# Designing a minibinder against an Azospirillum toxin

The target is a toxin from Azospirillum, or possibly one domain of it.

Target sequence: MHCWDDAKNEANRAKHGIDFAAAVLVFEALTVEFEVADSLARYGEVRLNAFGTIADRLFLCVYTPRCGWRHIISLRRASKKEVQLYG

Starting binder sequence: QSARERLAEAIDRFIDSGATTFEFRAHGFRLLIRVRRQSPSEKRIIRRLKRRQGEELDRILANQ

In silico complex, binder last:
Amino acid sequence: MHCWDDAKNEANRAKHGIDFAAAVLVFEALTVEFEVADSLARYGEVRLNAFGTIADRLFLCVYTPRCGWRHIISLRRASKKEVQLYG
Amino acid sequence: QSARERLAEAIDRFIDSGATTFEFRAHGFRLLIRVRRQSPSEKRIIRRLKRRQGEELDRILANQ
């Protein structure tokens, strides 16, 4: 189950052309997820990088886990370096 | 045994077990790794994470 701020979804659509509703596809084809380094110290909350494949392209979903759901922070195509590391 | 060595051994056991979830904590360092399954490609990614997260753990301990 996924949730998000509508304003952040609009910004993500404007910046990356991707709606947060697509996050379910990342998790359906998850490659790996792991904690963002020092996220609790940096942001005051645990954040996770989730890499998954949509239509043969690697995507990154950054989210904060909540009780029973994921709060989506960003969703974008993986960079070239990220594809080399996690693709 | 150093914290980095304990992390490396824990990740090696994670790879060998084929489990899908891994957690590790030491000295304010916390790591969570999840994979859908441990295919050969996902094992390669976990090994890359072992190297990078070992470096991060050393960095954190050096700043204490």
């Amino acid at each position: 189950m996924h949730c998000w701020d509508d304003a952040k979804n609009e910004a993500n659509r404007a910046k990356h052309g991707i709606d947060f509703a697509a996050a379910v596809l990342v998790f359906e084809a998850l490659t790996v997820e792991f904690e963002v380094a020092d996220s609790l110290a940096r942001y005051g909350e645990v954040r996770l990088n989730a890499f998954g494949t949509i239509a043969d392209r690697l995507f990154l979903c950054v989210y904060t886990p909540r009780c029973g759901w994921r709060h989506i922070i960003s969703l974008r195509r993986a960079s070239k370096k990220e594809v080399q590391l996690y693709g | 045994q150093s914290a980095r060595e304990r992390l490396a051994e824990a990740i090696d056991r994670f790879i060998d077990s084929g489990a899908t979830t891994f957690e590790f904590r030491a000295h304010g360092f916390r790591l969570l790794i999840r994979v859908r399954r441990q295919s050969p490609s996902e094992k390669r990614i976990i090994r890359r994470l072992k190297r990078r997260q070992g470096e991060e753990l050393d960095r954190i301990l050096a700043n204490q």

All structures and binding outcomes here are computed predictions, not laboratory measurements.

## 1. R48F

Q: Is the binder with R48F predicted to be weaker or stronger than the starting design?

A: Neither, so the starting design remains the parent sequence. Arg48, in the binder's second helix, lies against target Leu85 and hydrogen-bonds to its backbone. Phenylalanine keeps the packing and reaches target Tyr86, which binder Leu49 stops touching. Binder Arg44 takes over the hydrogen bond, so gains and losses may cancel.

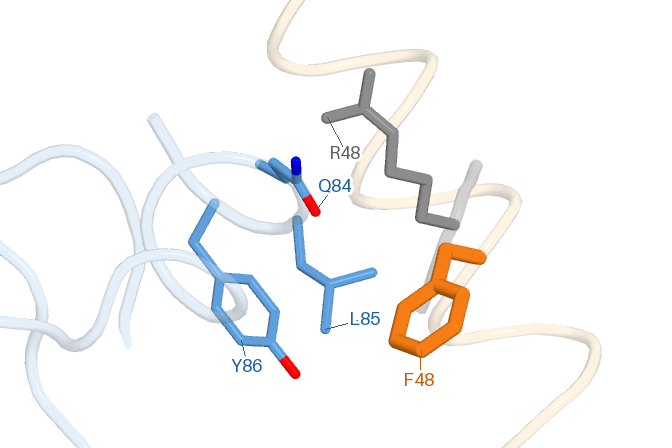
R48F is shown with the old side chain gray, the new one orange, and target Gln84, Leu85 and Tyr86 blue. These views use one predicted model apiece and draw its polar contacts as dashes; only those that persist from model to model count as bonds in the text.

## 2. L31P and I45V

Q: What happens to predicted affinity when L31P and I45V are introduced?

A: It falls. In the parent sequence, Leu31 on the second strand grazes target Glu35, and Ile45 on the second helix sits against target Val32 and Tyr86. The variant cannot be placed reliably. Proline may distort the strand and valine may loosen the packing, but their effects cannot be separated.

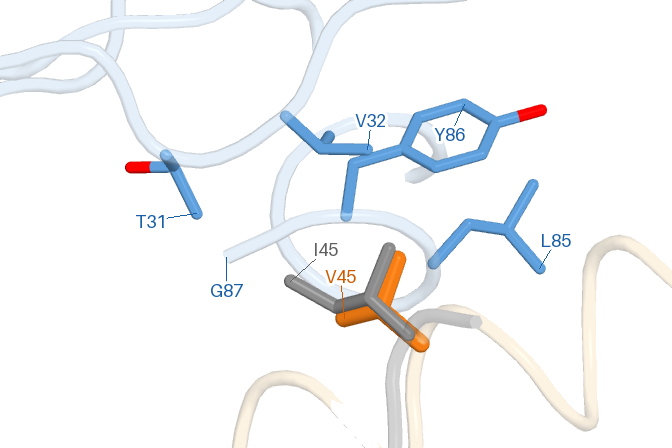
I45V is shown with target Val32, Leu85 and Tyr86.

## 3. R48L

Q: Does R48L weaken or strengthen the binder's modelled grip?

A: Neither; it is essentially unchanged. Leucine preserves the contact with target Leu85, while binder Arg44 hydrogen-bonds to the backbone of target Leu85 and Gly87. Binder Leu49 again loses target Tyr86. Arginine seems dispensable at position 48, perhaps because Arg44 compensates.

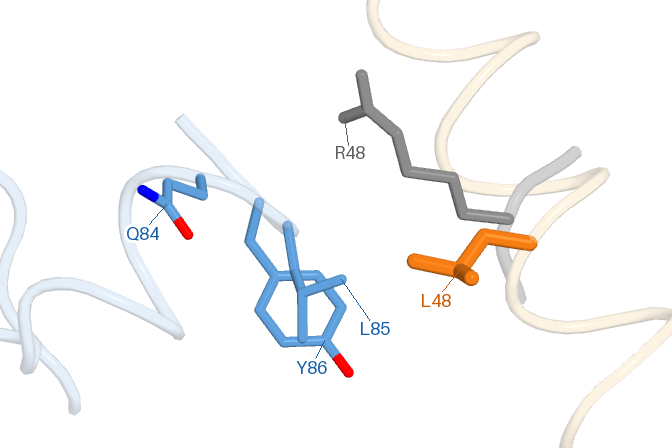
R48L is shown with target Gln84, Leu85 and Tyr86.

## 4. R30N and L49I

Q: Is the variant with R30N and L49I worth synthesizing for tighter binding?

A: No, it is predicted to bind worse, and its position on the target is uncertain. Asparagine cannot reproduce the salt bridge from Arg30, on the binder's second strand, to target Glu35. Isoleucine, branched nearer the backbone, may alter how binder Leu49 meets target Phe34 and Tyr86. Either mutation could be responsible.

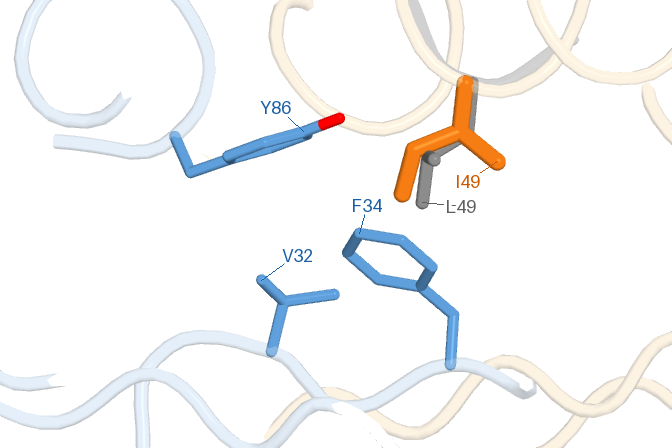
L49I is shown with target Val32, Phe34 and Tyr86.

## 5. R34K

Q: Weaker or stronger in the prediction: the binder with R34K?

A: Neither. Arg34, on the binder's second strand, holds target Glu33 through packing, a salt bridge and a hydrogen bond between backbones. Lysine keeps them all, suggesting that either long, positive side chain serves here.

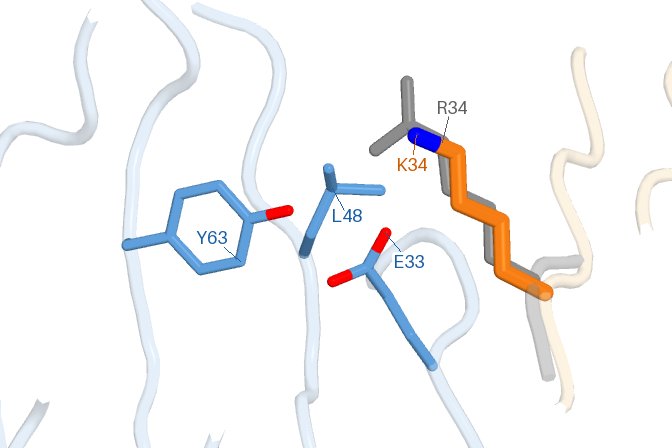
R34K is shown with target Glu33, Leu48 and Tyr63.

## 6. V35Y

Q: How does computed affinity respond to V35Y?

A: It drops. Binder Val35, in the loop after the second strand, makes a hydrophobic contact with target Val32. No dependable arrangement emerges with tyrosine, whose ring may be too bulky for this spot.

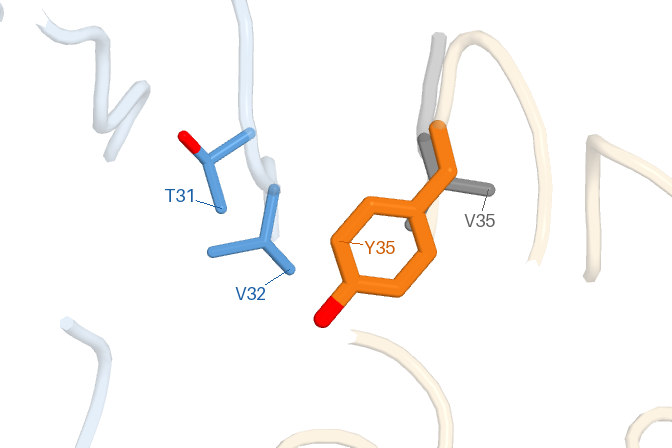
V35Y is shown with target Thr31 and Val32.

## 7. R34Q

Q: Is R34Q expected to loosen or tighten the binder's hold?

A: To loosen it. Glutamine is polar but neutral, so it cannot form the salt bridge that arginine and lysine make with target Glu33. That is a plausible cause, although the modelled complex is too uncertain to show glutamine's contacts.

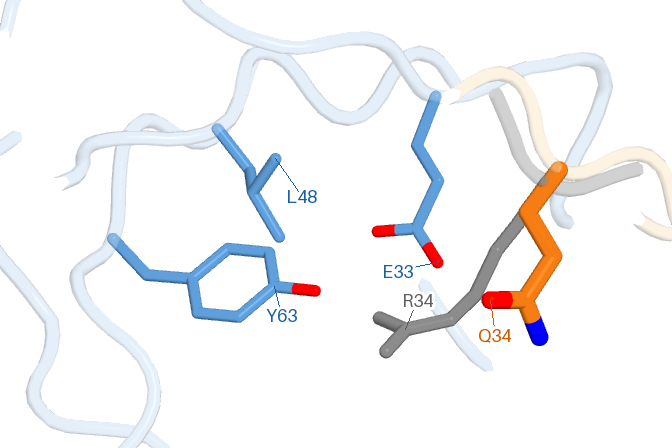
R34Q is shown with target Glu33, Leu48 and Tyr63.

## 8. R30Y and E42Y

Q: If tighter binding is the goal, is a variant with R30Y and E42Y worth making?

A: No, its predicted binding is far worse. R30Y removes the charge that pairs with target Glu35. E42Y adds a large ring to the second helix, where glutamate only brushes target Leu30 and Thr31. The variant has no trustworthy placement, and the loss cannot be assigned to either mutation alone.

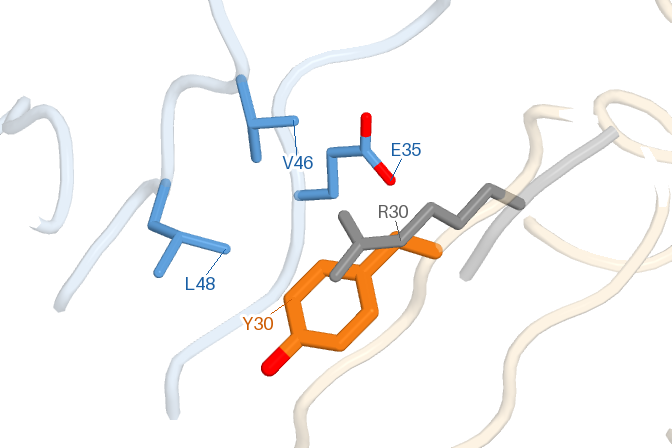
R30Y is shown with target Glu35, Val46 and Leu48.

## 9. R30K

Q: Does the binder with R30K come out weaker or stronger in the prediction?

A: Weaker. Lysine retains the positive charge, yet the binder no longer settles convincingly on the target. Binder Arg30 both lies against target Glu35 and forms a salt bridge with it, which may depend on arginine's longer reach and flat guanidinium group.

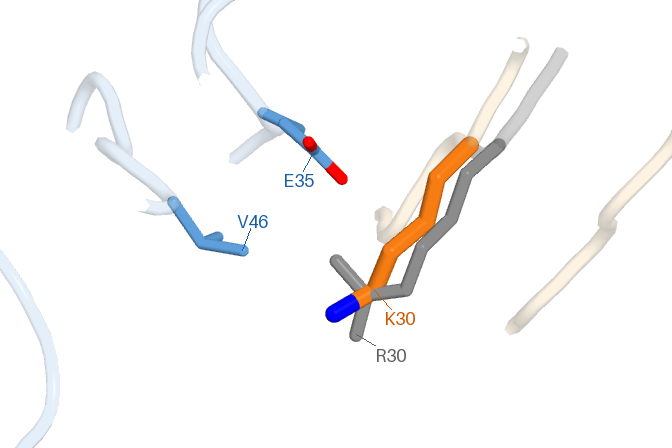
R30K is shown with target Glu35 and Val46.

## 10. L31S

Q: What happens to predicted affinity when L31S is introduced?

A: It rises sharply, and this variant becomes the parent sequence. Leucine and serine both only skim target Glu35, so the contacts do not explain the gain. A small polar residue may help the binder's strand adopt its bound shape, but that is conjecture.

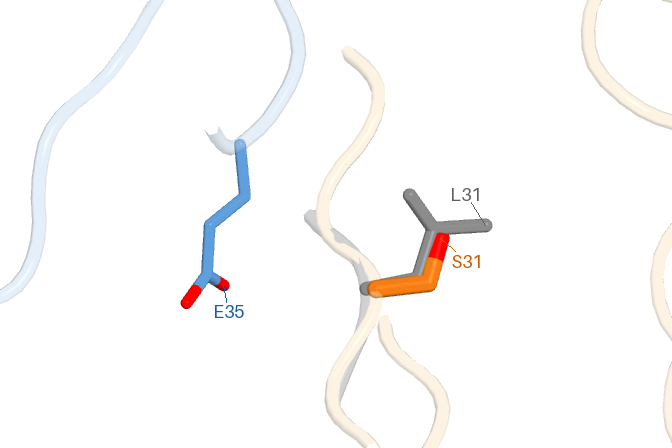
L31S is shown with target Glu35.

## 11. E56T

Q: Does E56T weaken or strengthen the computed grip?

A: Neither, and the mutation is not kept. Glu56, on the binder's second helix, rests against target Ala37 and hydrogen-bonds to the backbone of target Asp38. Threonine retains only a faint touch on Ala37, suggesting that these contacts contribute little.

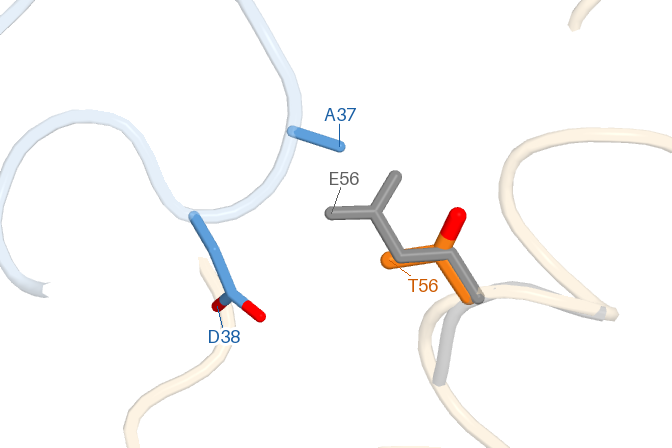
E56T is shown with target Ala37 and Asp38.

## 12. L49S

Q: Is the L49S variant worth synthesizing as a tighter binder?

A: No, it is expected to bind far worse. Leu49 projects from the binder's second helix onto the rings of target Phe34 and Tyr86. With serine, no clear binding mode is found. A small polar side chain probably cannot cover this hydrophobic patch.

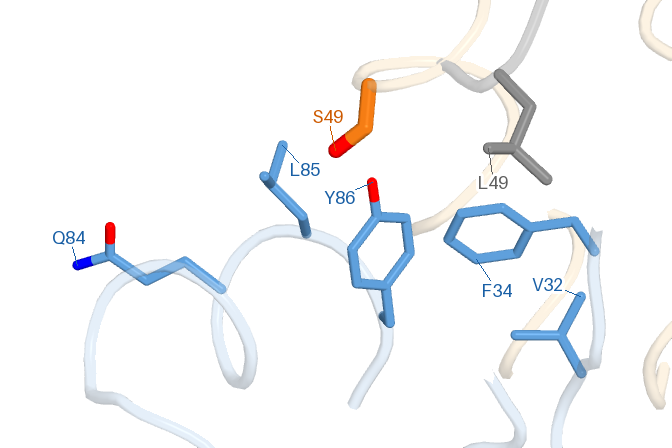
L49S is overlaid on the parent sequence's pose, with target Val32, Phe34 and Tyr86.

## 13. R34Q with Ser31 present

Q: Is R34Q predicted to make the binder weaker or stronger now that it carries L31S?

A: Weaker again. This time the contacts can be read: binder Gln34 keeps the backbone hydrogen bond and the packing with target Glu33, but lacks the salt bridge. Together with the tolerance for lysine, this points to positive charge as the useful feature.

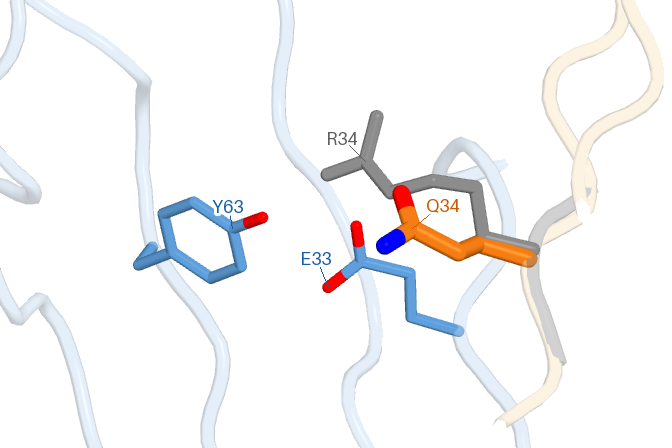
R34Q is shown with target Glu33 and Tyr63.

## 14. E23R

Q: What does E23R do to modelled affinity?

A: Affinity is predicted to rise, and E23R joins the parent sequence. Position 23 lies on the binder's first strand, where neither residue makes lasting contact with the target, so the contacts offer no explanation. Reversing the charge might suit the target's acidic residues from a distance, or favor the binder's own fold.

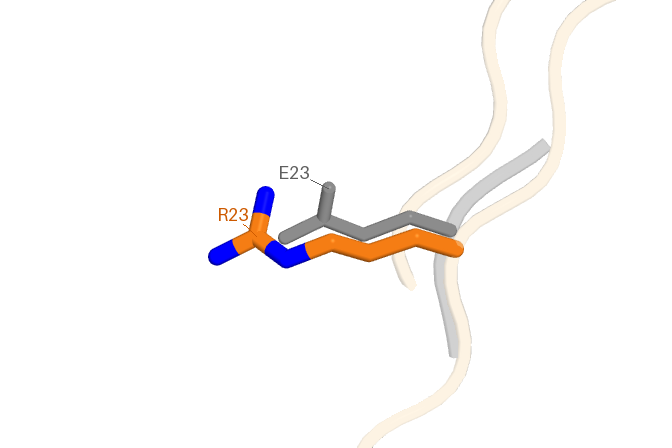
E23R is shown with no target residue near enough to draw.

## 15. S41R and E56D

Q: Do S41R and E56D together weaken or strengthen the predicted grip?

A: They strengthen it, and both are carried forward. On the binder's second helix, Ser41 has no consistent partner, whereas Arg41 reaches target Thr31, packing against it and forming a hydrogen bond. The shorter Asp56 still touches target Ala37 but avoids Glu56's close approach to the similarly charged target Asp38, which binder Ile60 now contacts. Either mutation, or both, could supply the gain.

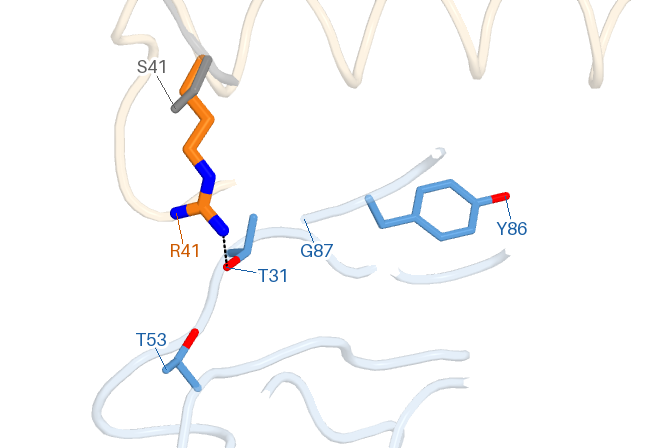
S41R is shown with target Thr31, Thr53, Tyr86 and Gly87.

## 16. I33H

Q: Would the I33H variant be worth making for tighter binding?

A: No, computed binding is far worse. Binder Ile33, on the second strand, has only glancing contact with target Val32, Glu33 and Phe34, yet histidine leaves the complex poorly defined. Such light contacts hardly explain the loss. Isoleucine may instead support the binder's core and keep the strand aligned.

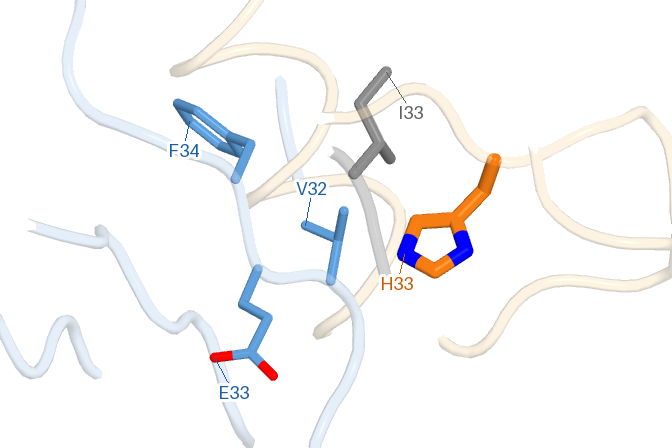
I33H is overlaid on the parent sequence's pose, with target Val32, Glu33 and Phe34.

## The resulting design

The best design carries E23R, L31S, S41R and E56D. It is predicted to bind far better than the starting design, and its interface is modelled with confidence.

Final binder sequence: QSARERLAEAIDRFIDSGATTFRFRAHGFRSLIRVRRQSPREKRIIRRLKRRQGEDLDRILANQ

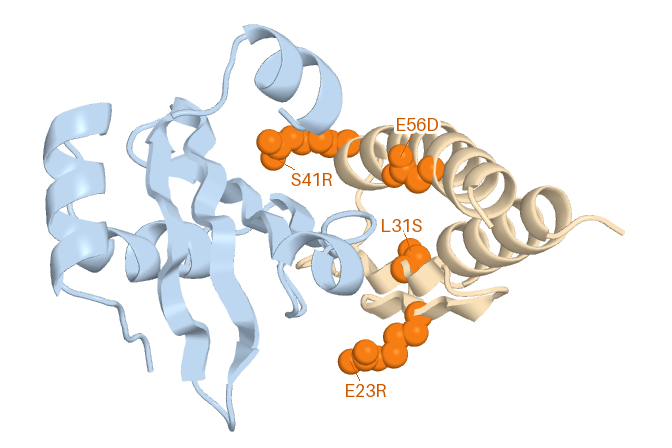
The final complex is shown with the target pale blue, the binder pale orange, and side chains that differ from the start as orange spheres.

## What this target wants from a binder

The predictions favor a binder strand that pairs with the target's acidic strand, with backbone hydrogen bonds from binder Leu32 to target Glu35 and from binder Arg34 to target Glu33. Positive side chains complete the pairing: arginine at binder position 30, and arginine or lysine at 34.

They also favor keeping aliphatic side chains on the target's hydrophobic patch of Val32, Phe34 and Tyr86, covered by binder Val35, Ile45 and Leu49. Binder position 48 accepts arginine, leucine or phenylalanine. Binder Arg41 and Asp56 help as a pair, while Ser31 and Arg23 help with little or no direct contact.

In the binder, the predictions argue against lysine at 30, histidine at 33, neutral glutamine at 34, bulky tyrosine at 35 and small, polar serine at 49. Proline at 31 is also suspect, though it appears only alongside another mutation.